Scientist: The target is a prophage regulatory protein from Alphaproteobacteria, perhaps just one domain of it. The binder is a nanobody, numbered straight along its chain.
Target: MSSYLAFPDLKAKGIPFTRQHLHRLIRKGRFPPPLKLGEGTNRWIEDEIDQWLAERAMERSSRAPWGG
Starting binder: QVQLVESGGGLVQAGGSLRLSCAASGSISRIFRKGWYRQAPGKERELVAAIGFLGRTEYADSVKGRFTISRDNAKNTVYLQMNSLKPEDTAVYYCNFKTFDKSGGLKIVFDYWGKGTPVTVSS

Co-folded model of the target and the binder:
């Protein structure tokens, strides 16, 4: 079962990007694209955000929070 | 109990090509990295190639320019195209999927491994 995240929820997950930076990353394929619900309403699948975070942490070092 | 199943190995002459495939026998959630490792007799298992969640690739120096990793996310399948094969590429090739488990706010990395597919490159 997947949860859906709004833009402010990304900050709660530790992702501090501005909307402008986030849009650039999405265009370049560097961040999971949102579900576009129309009328400017974007939602992200939480499991995809967590997958992205897991990959970032592994690349950074083996000392990432979920690596122990 | 889910397992990864490799195919496409075999005997090939130096300079030839092989394409390895790997698929899961069941459903695996939250895969963030898929890769290929190899182990020659008397040597330690080494990373050959990996592909991340958004498609970023990584290769061992010894295979750059000759091997290409790719995937099919709809089928949870990963491939390794091996060109310009050399006798030193002879090894058992293993597929690896890395997942995470989200339990009580903790995330644990878990590895799935295939049984391996042998590749022999004759001179």
């Amino acid at each position: 079962m997947s949860s859906y995240l709004a833009f402010p929820d990304l900050k709660a997950k530790g992702i501090p990007f501005t909307r402008q930076h986030l849009h650039r990353l999405i265009r370049k394929g560097r961040f999971p694209p949102p579900l576009k619900l129309g009328e400017g309403t974007n939602r992200w699948i939480e499991d995809e955000i967590d997958q992205w975070l897991a990959e970032r942490a592994m690349e950074r070092s083996s000392r990432a929070p979920w690596g122990g | 109990q889910v397992q990864l199943v490799e195919s496409g190995g075999g005997l090939v002459q130096a300079g030839g090509s092989l394409r390895l495939s790997c698929a899961a026998s069941g459903s695996i959630s939250r895969i963030f990295r898929k890769g290929w490792y190899r182990q020659a007799p008397g040597k330690e298992r080494e990373l050959v190639a990996a592909i991340g969640f958004l498609g970023r690739t990584e290769y061992a120096d010894s295979v750059k320019g000759r091997f290409t990793i790719s995937r099919d996310n709809a089928k949870n399948t990963v491939y390794l195209q091996m060109n310009s094969l050399k006798p030193e590429d002879t090894a058992v090739y293993y597929c690896n999927f890395k997942t995470f488990d989200k339990s009580g706010g903790l995330k644990i990395v878990f590895d799935y491994w295939g049984k391996g597919t042998p590749v022999t490159v004759s001179s």
How does this design sit?

Colleague: All three binder loops lean on the target's helical stretch from E46 to S62, and L54 also reaches the loop at R30, F31 and P32. Binder F32, F53 and F100 supply greasy surface. Binder R30, R56, K102 and K107 form salt bridges with acidic target residues. Keep in mind that every structure and binding effect we discuss is computed, not measured at the bench.

Scientist: Start with binder E58 in CDR2, which has no steady partner. What about E58->K?

Colleague: It comes out level with the starting design in the prediction, so the start remains the running best. K58 does gain a salt bridge with target E59. Opposite charges suit each other there, but the gain seems too small to matter alone.

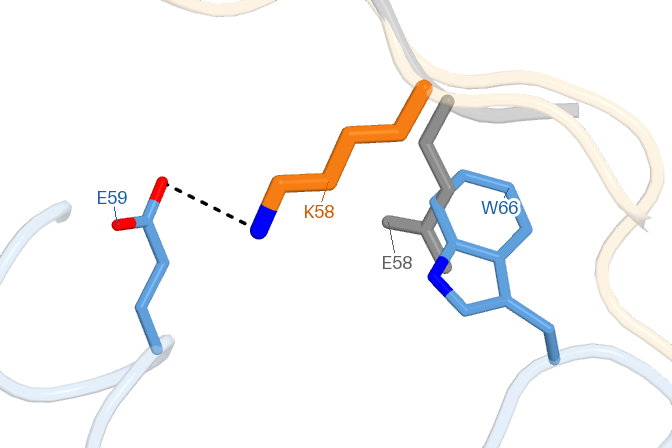
E58->K in close-up, with the old side chain gray, the new one orange, and target residues E59 and W66 blue. The close-ups each come from a single predicted structure, whose polar contacts are dashed; the discussion ignores those that don't recur across predictions.

Scientist: And E58->K together with L54->Y and R56->F, all in CDR2?

Colleague: Computed to be neutral, so nothing carries forward. In the running best, L54 lies against target R30, F31, P32 and W52, while binder R56 pairs with E59 but sits near the target's own R56. The model doesn't settle on a placement for this variant, so its contacts can't explain the tie.

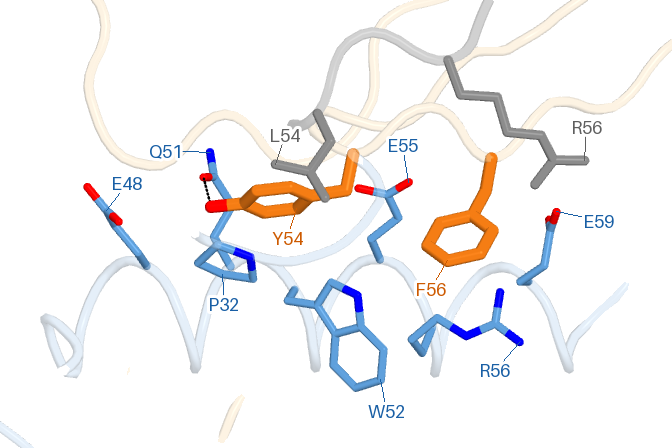
L54->Y and R56->F in close-up, with target residues including P32, W52, E55 and E59.

Scientist: What if E58 stays, leaving only L54->Y and R56->F?

Colleague: Again there is no real difference in silico, and the starting design stays in place. Both new side chains are aromatic, but their placement is uncertain here too, so I can't say what they touch.

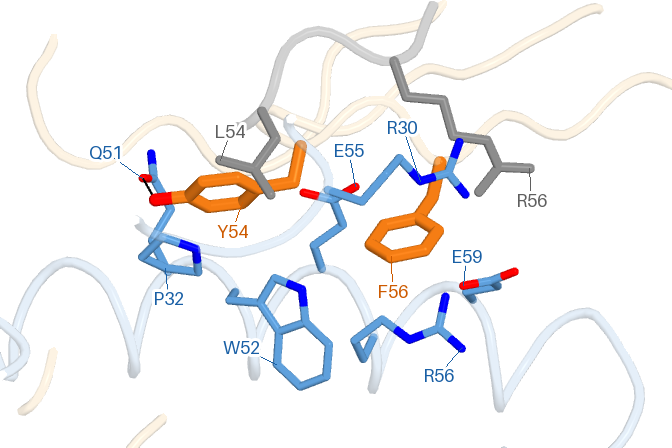
L54->Y and R56->F in close-up, with target residues including R30, P32, W52 and E55.

Scientist: Over to CDR1. Binder R30 pairs with target D47, and R33 rests on M58. What do R30->N and R33->A do?

Colleague: The pair scores about even with the running best, which is kept. Two positive charges go, one of them in a salt bridge, with no clear predicted cost. Without a dependable pose, the contacts don't show why.

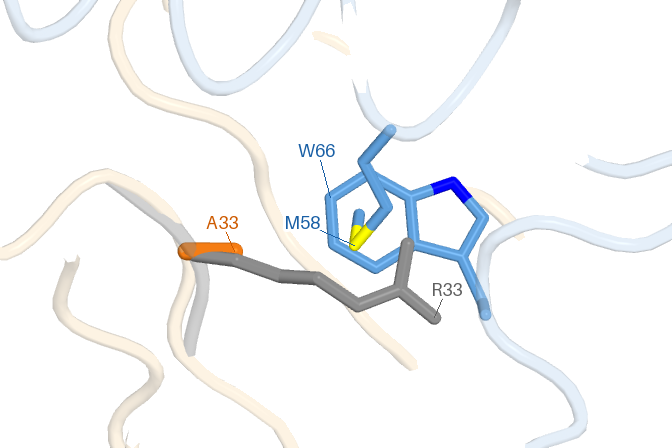
R33->A in close-up, with target residues M58 and W66.

Scientist: Back in CDR2, how about F53->V with L54->N?

Colleague: This variant underperforms in silico, so it is dropped. F53 lay along target E48 and Q51, and L54 against F31, P32 and W52. Both replacements are smaller, and asparagine is polar, which probably suits that greasy patch poorly. The modelled pose is unsure, though, and the two swaps can't be separated.

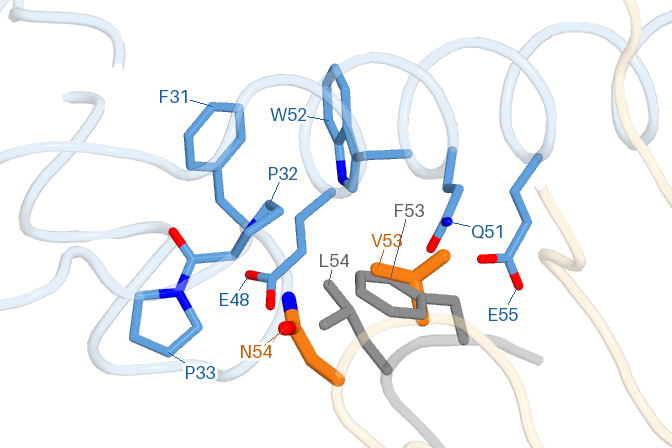
F53->V and L54->N in close-up, with target residues including P32, Q51, W52 and E55.

Scientist: Next is a swap in each loop: R33->S, R56->W and I108->L.

Colleague: It comes out behind in the prediction, and the starting design holds. R33 had touched target M58, binder R56 had paired with E59, and I108 had no steady partner. The new placement is too uncertain to supply a reason, or to single out one swap.

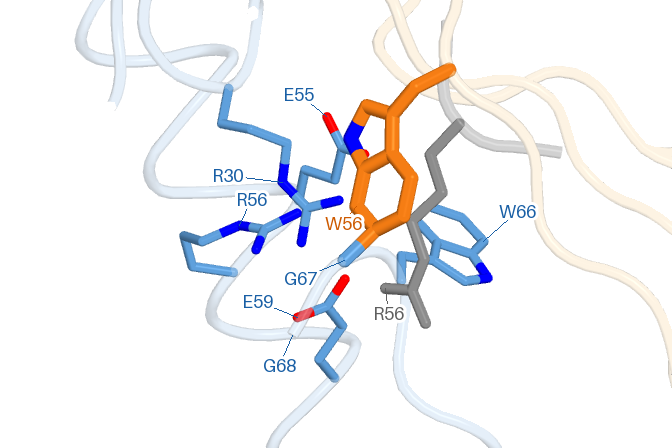
R56->W in close-up, with target residues including R30, E55, R56 and E59.

Scientist: Take L54->Y and R56->F again, now with K107->L in CDR3.

Colleague: This one outperforms the start in silico and becomes the running best. Y54 keeps L54's neighbors and adds target Q51 and E55, while F56 lies against R30, E55 and R56 of the target. K107 gives up a salt bridge with D50, but it also sat near the target's positive K13; L107 rests on A54 instead. Since the CDR2 pair alone was level, K107->L appears to tip the balance, at least alongside them.

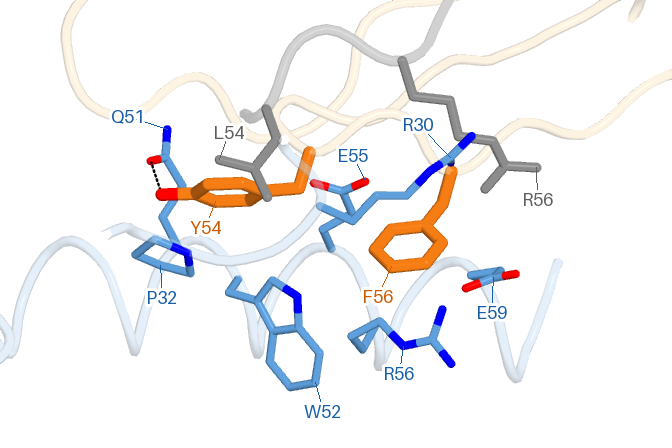
L54->Y and R56->F in close-up, with target residues including R30, Q51, W52 and E55.

Scientist: On that new background, what about F53->N plus E58->K?

Colleague: The pair is computed to be favorable and is carried forward. F53 had lain against target Q51; N53 hydrogen-bonds to it, a sensible match of polar groups. K58 sits only loosely near E59 and S62. Binder R33 also picks up a salt bridge with E55. E58->K was neutral on the starting design, but that doesn't prove F53->N does all the work here.

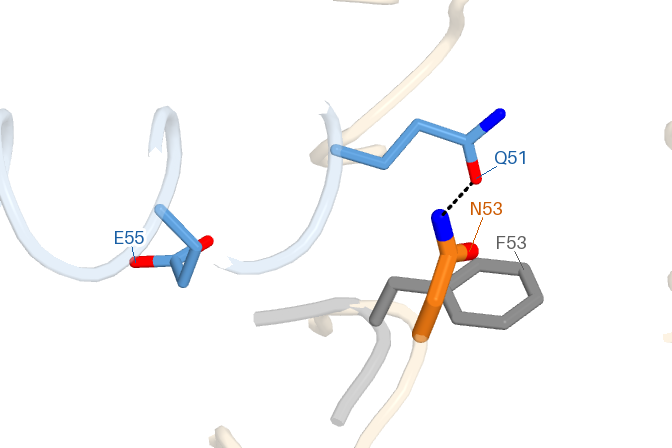
F53->N in close-up, with target residues Q51 and E55.

Scientist: Now R30->N by itself.

Colleague: It scores above the running best and replaces it. The salt bridge with target D47 disappears, and N30 hydrogen-bonds to Q51 instead. A neutral polar side chain seems to fit this spot better than a charged one, and as a single swap, it earns the credit.

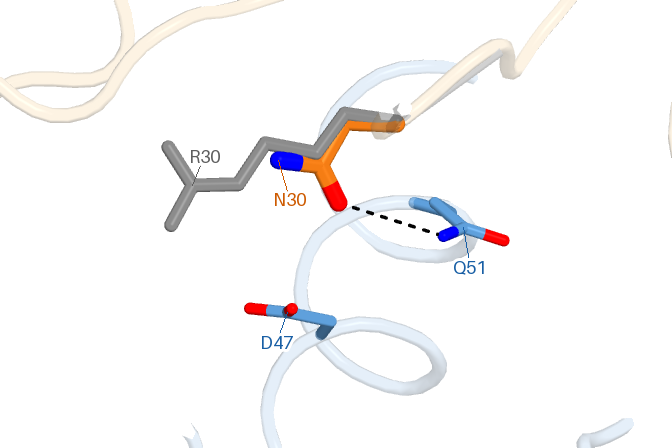
R30->N in close-up, with target residues D47 and Q51.

Scientist: Staying in CDR1, how do I31->V and R33->V fare together?

Colleague: They come out ahead in the prediction, so both are kept. R33 had salt bridges with target E55 and E59 and touched M58. V33 keeps only the M58 contact, which suggests a small greasy side chain is enough there. Position 31 grazes Q51 before and after, but the swaps were never separated.

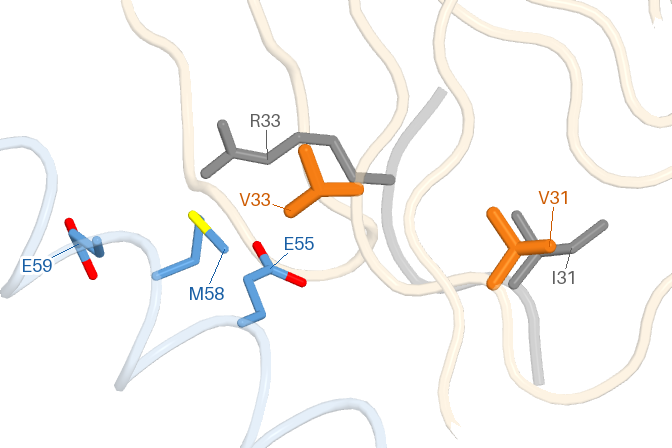
I31->V and R33->V in close-up, with target residues E55, M58 and E59.

Scientist: L106->V and F110->Y are both in CDR3. What happens there?

Colleague: They make no meaningful difference in silico, and the running best stands. Neither position has a steady target contact before or after, which fits a neutral result.

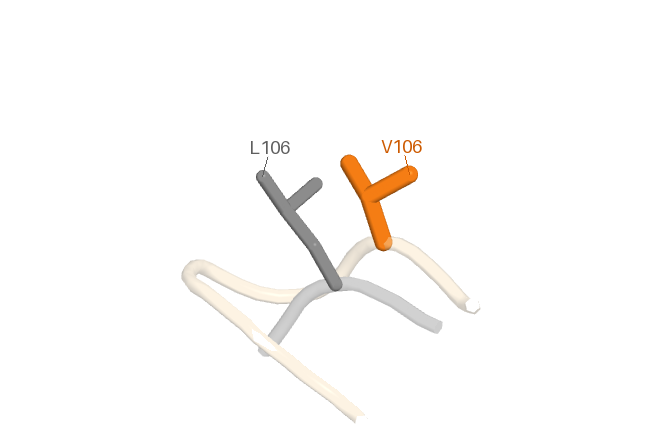
L106->V in close-up, with no target residue near enough to be drawn.

Scientist: What about the CDR2 glycines, with G52->R and G55->Y?

Colleague: That variant is expected to hurt badly, so it isn't kept. G52 lies close to target E55, and G55's backbone hydrogen-bonds to it. Two large side chains probably crowd this tight spot, though the model gives no dependable new pose and can't divide the blame.

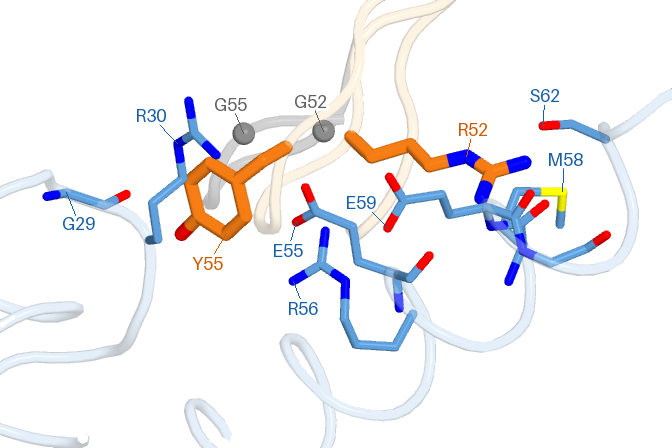
G52->R and G55->Y laid onto the earlier design's pose, with target residues including R30, E55, M58 and E59.

Scientist: Then three larger side chains: N30->F, V33->I and N53->W.

Colleague: They score far below the running best, which is unchanged. On paper there is more contact, with I33 reaching target W66 and W53 covering Q51. But F30 loses N30's hydrogen bond to Q51, which may be part of the cost. Extra surface is evidently no guarantee, and the three can't be told apart.

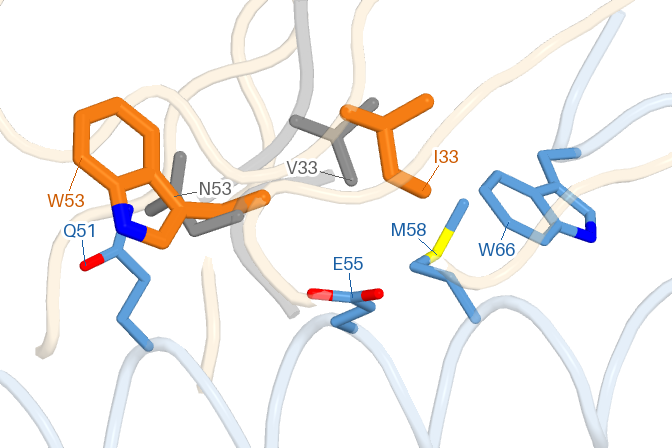
V33->I and N53->W in close-up, with target residues Q51, E55, M58 and W66.

Scientist: How about F32->M in CDR1 with K58->R in CDR2?

Colleague: The pair is computed to be strongly unfavorable and is set aside. M32 keeps target Q51 and M58 but loses A54. R58 actually gains, hydrogen-bonding to the backbone of M58, S61 and S62, where K58 reached only S62's. Losing the aromatic ring at 32 may outweigh that, though the swaps weren't tested apart.

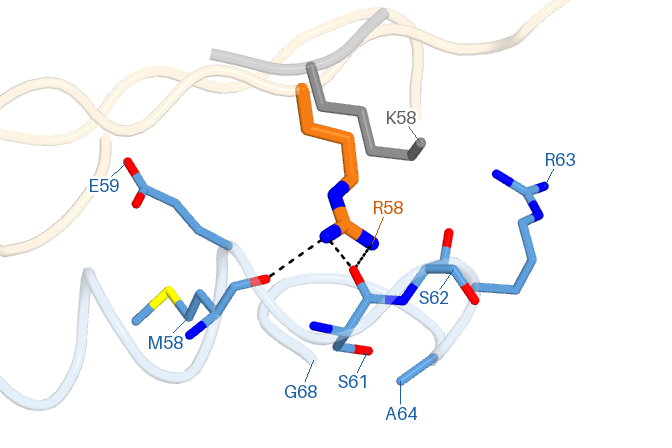
K58->R in close-up, with target residues including M58, E59, S61 and S62.

Scientist: Return to the CDR2 aromatics, with Y54->R and F56->L.

Colleague: This falls far behind in the prediction, and the running best remains. Y54 had lain against target R30, F31, P32 and W52, and F56 against E55, M58, E59 and S62. Both rings go, and arginine brings positive charge near the target's R30, a likely poor match. The new pose is too unsure to confirm it.

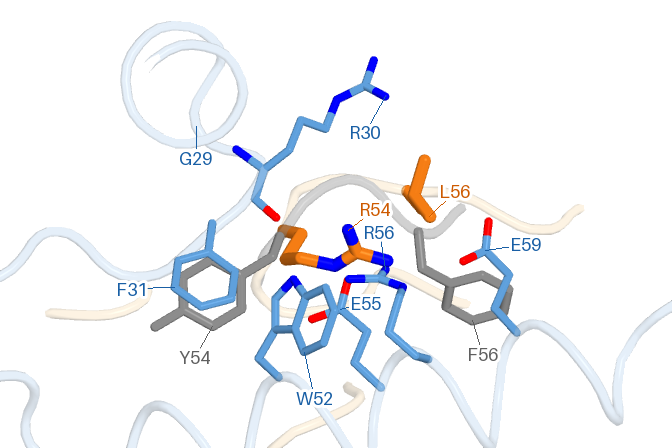
Y54->R and F56->L laid onto the earlier design's pose, with target residues including R30, W52, E55 and E59.

Scientist: And N53->K with F56->T?

Colleague: It underperforms by a wide margin in silico, so neither swap is kept. K53 adds a hydrogen bond to target Q51, yet T56 no longer reaches M58 or S62. Threonine is smaller and more polar than phenylalanine, which may weaken that greasy contact. N30 and V33 also lose their contacts with D47 and M58.

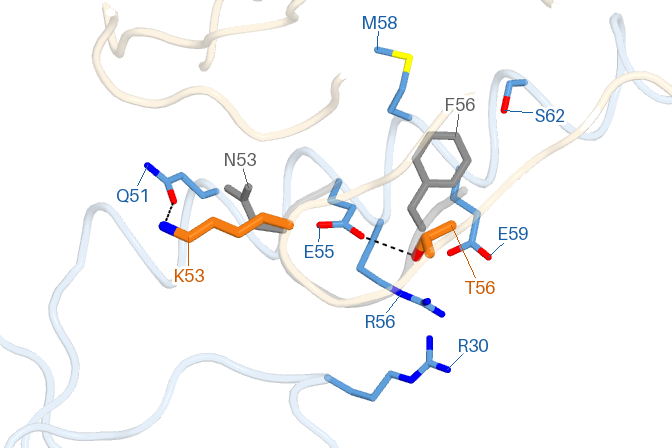
N53->K and F56->T in close-up, with target residues including Q51, E55, M58 and S62.

Scientist: Next, G52->A, Y54->P and F100->Y.

Colleague: The trio is expected to hurt a great deal and is rejected. The binder is modelled in a different pose: P54 now meets target D47, and Y100 has no steady partner where F100 had D50, Q51 and A54. Proline has no aromatic ring to replace Y54's, a plausible loss, but no single swap can be blamed.

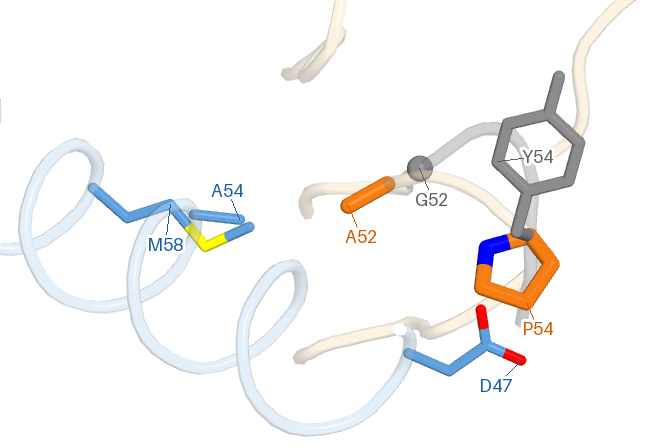
G52->A and Y54->P, with the old binder laid onto the new pose and target residues D47, A54 and M58.

Scientist: What do F32->I and F56->Y do?

Colleague: They score far below the running best, which stays. I32 keeps the same three neighbors, target Q51, A54 and M58, and Y56 gains a hydrogen bond to S62 while losing M58. Contacts at N30, F100 and K102 thin out too. The missing ring at 32 could matter, but the contacts don't fully explain so large a drop.

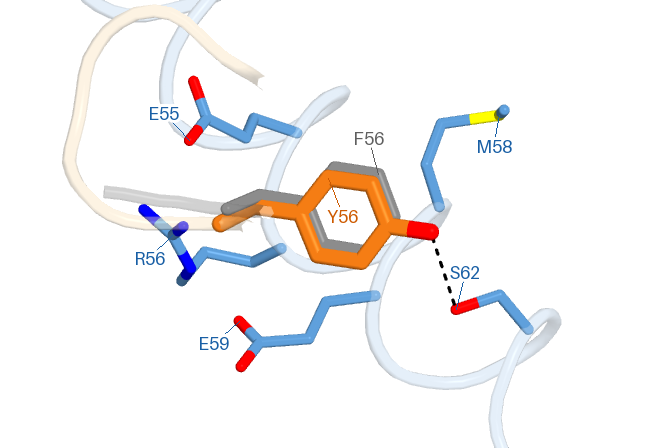
F56->Y in close-up, with target residues including E55, M58, E59 and S62.

Scientist: So which design is the overall best?

Colleague: The one that took on I31->V and R33->V, on top of R30->N, F53->N, L54->Y, R56->F, E58->K and K107->L. It is predicted to be far better than the start, with a confident modelled interface.
Final binder: QVQLVESGGGLVQAGGSLRLSCAASGSISNVFVKGWYRQAPGKERELVAAIGNYGFTKYADSVKGRFTISRDNAKNTVYLQMNSLKPEDTAVYYCNFKTFDKSGGLLIVFDYWGKGTPVTVSS

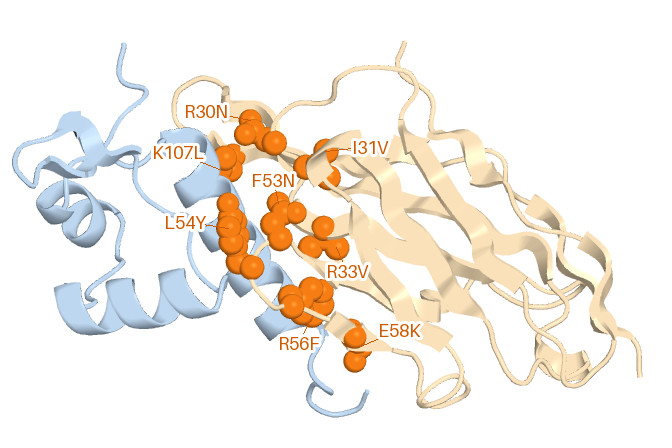
The whole final complex, with the target pale blue, the binder pale orange, and side chains that differ from the start as orange spheres.

Scientist: What does this target want from a binder?

Colleague: The predictions favor an aromatic core in CDR2. Y54 covers target R30, F31, P32 and W52, and F56 covers E55, M58, E59 and S62. Asparagine, arginine and proline at 54, and tryptophan, leucine, threonine and tyrosine at 56, all appear in variants that fall behind, though always with other swaps.

Phenylalanine looks best kept at 32 and 100, against Q51 and A54, with the same caution. Position 30 favors asparagine over arginine, the clearest single result. Position 53 also seems to suit asparagine, and 33 a small greasy valine against M58. Leucine at 107 helps alongside Y54 and F56.

For charge, K102 faces the acidic E46, D47 and D50, though it was never varied. K58 near E59 and S62 is acceptable, but neutral when tested alone. Avoid bulk at G52 and G55, and don't assume that more contacts or more salt bridges mean stronger predicted binding.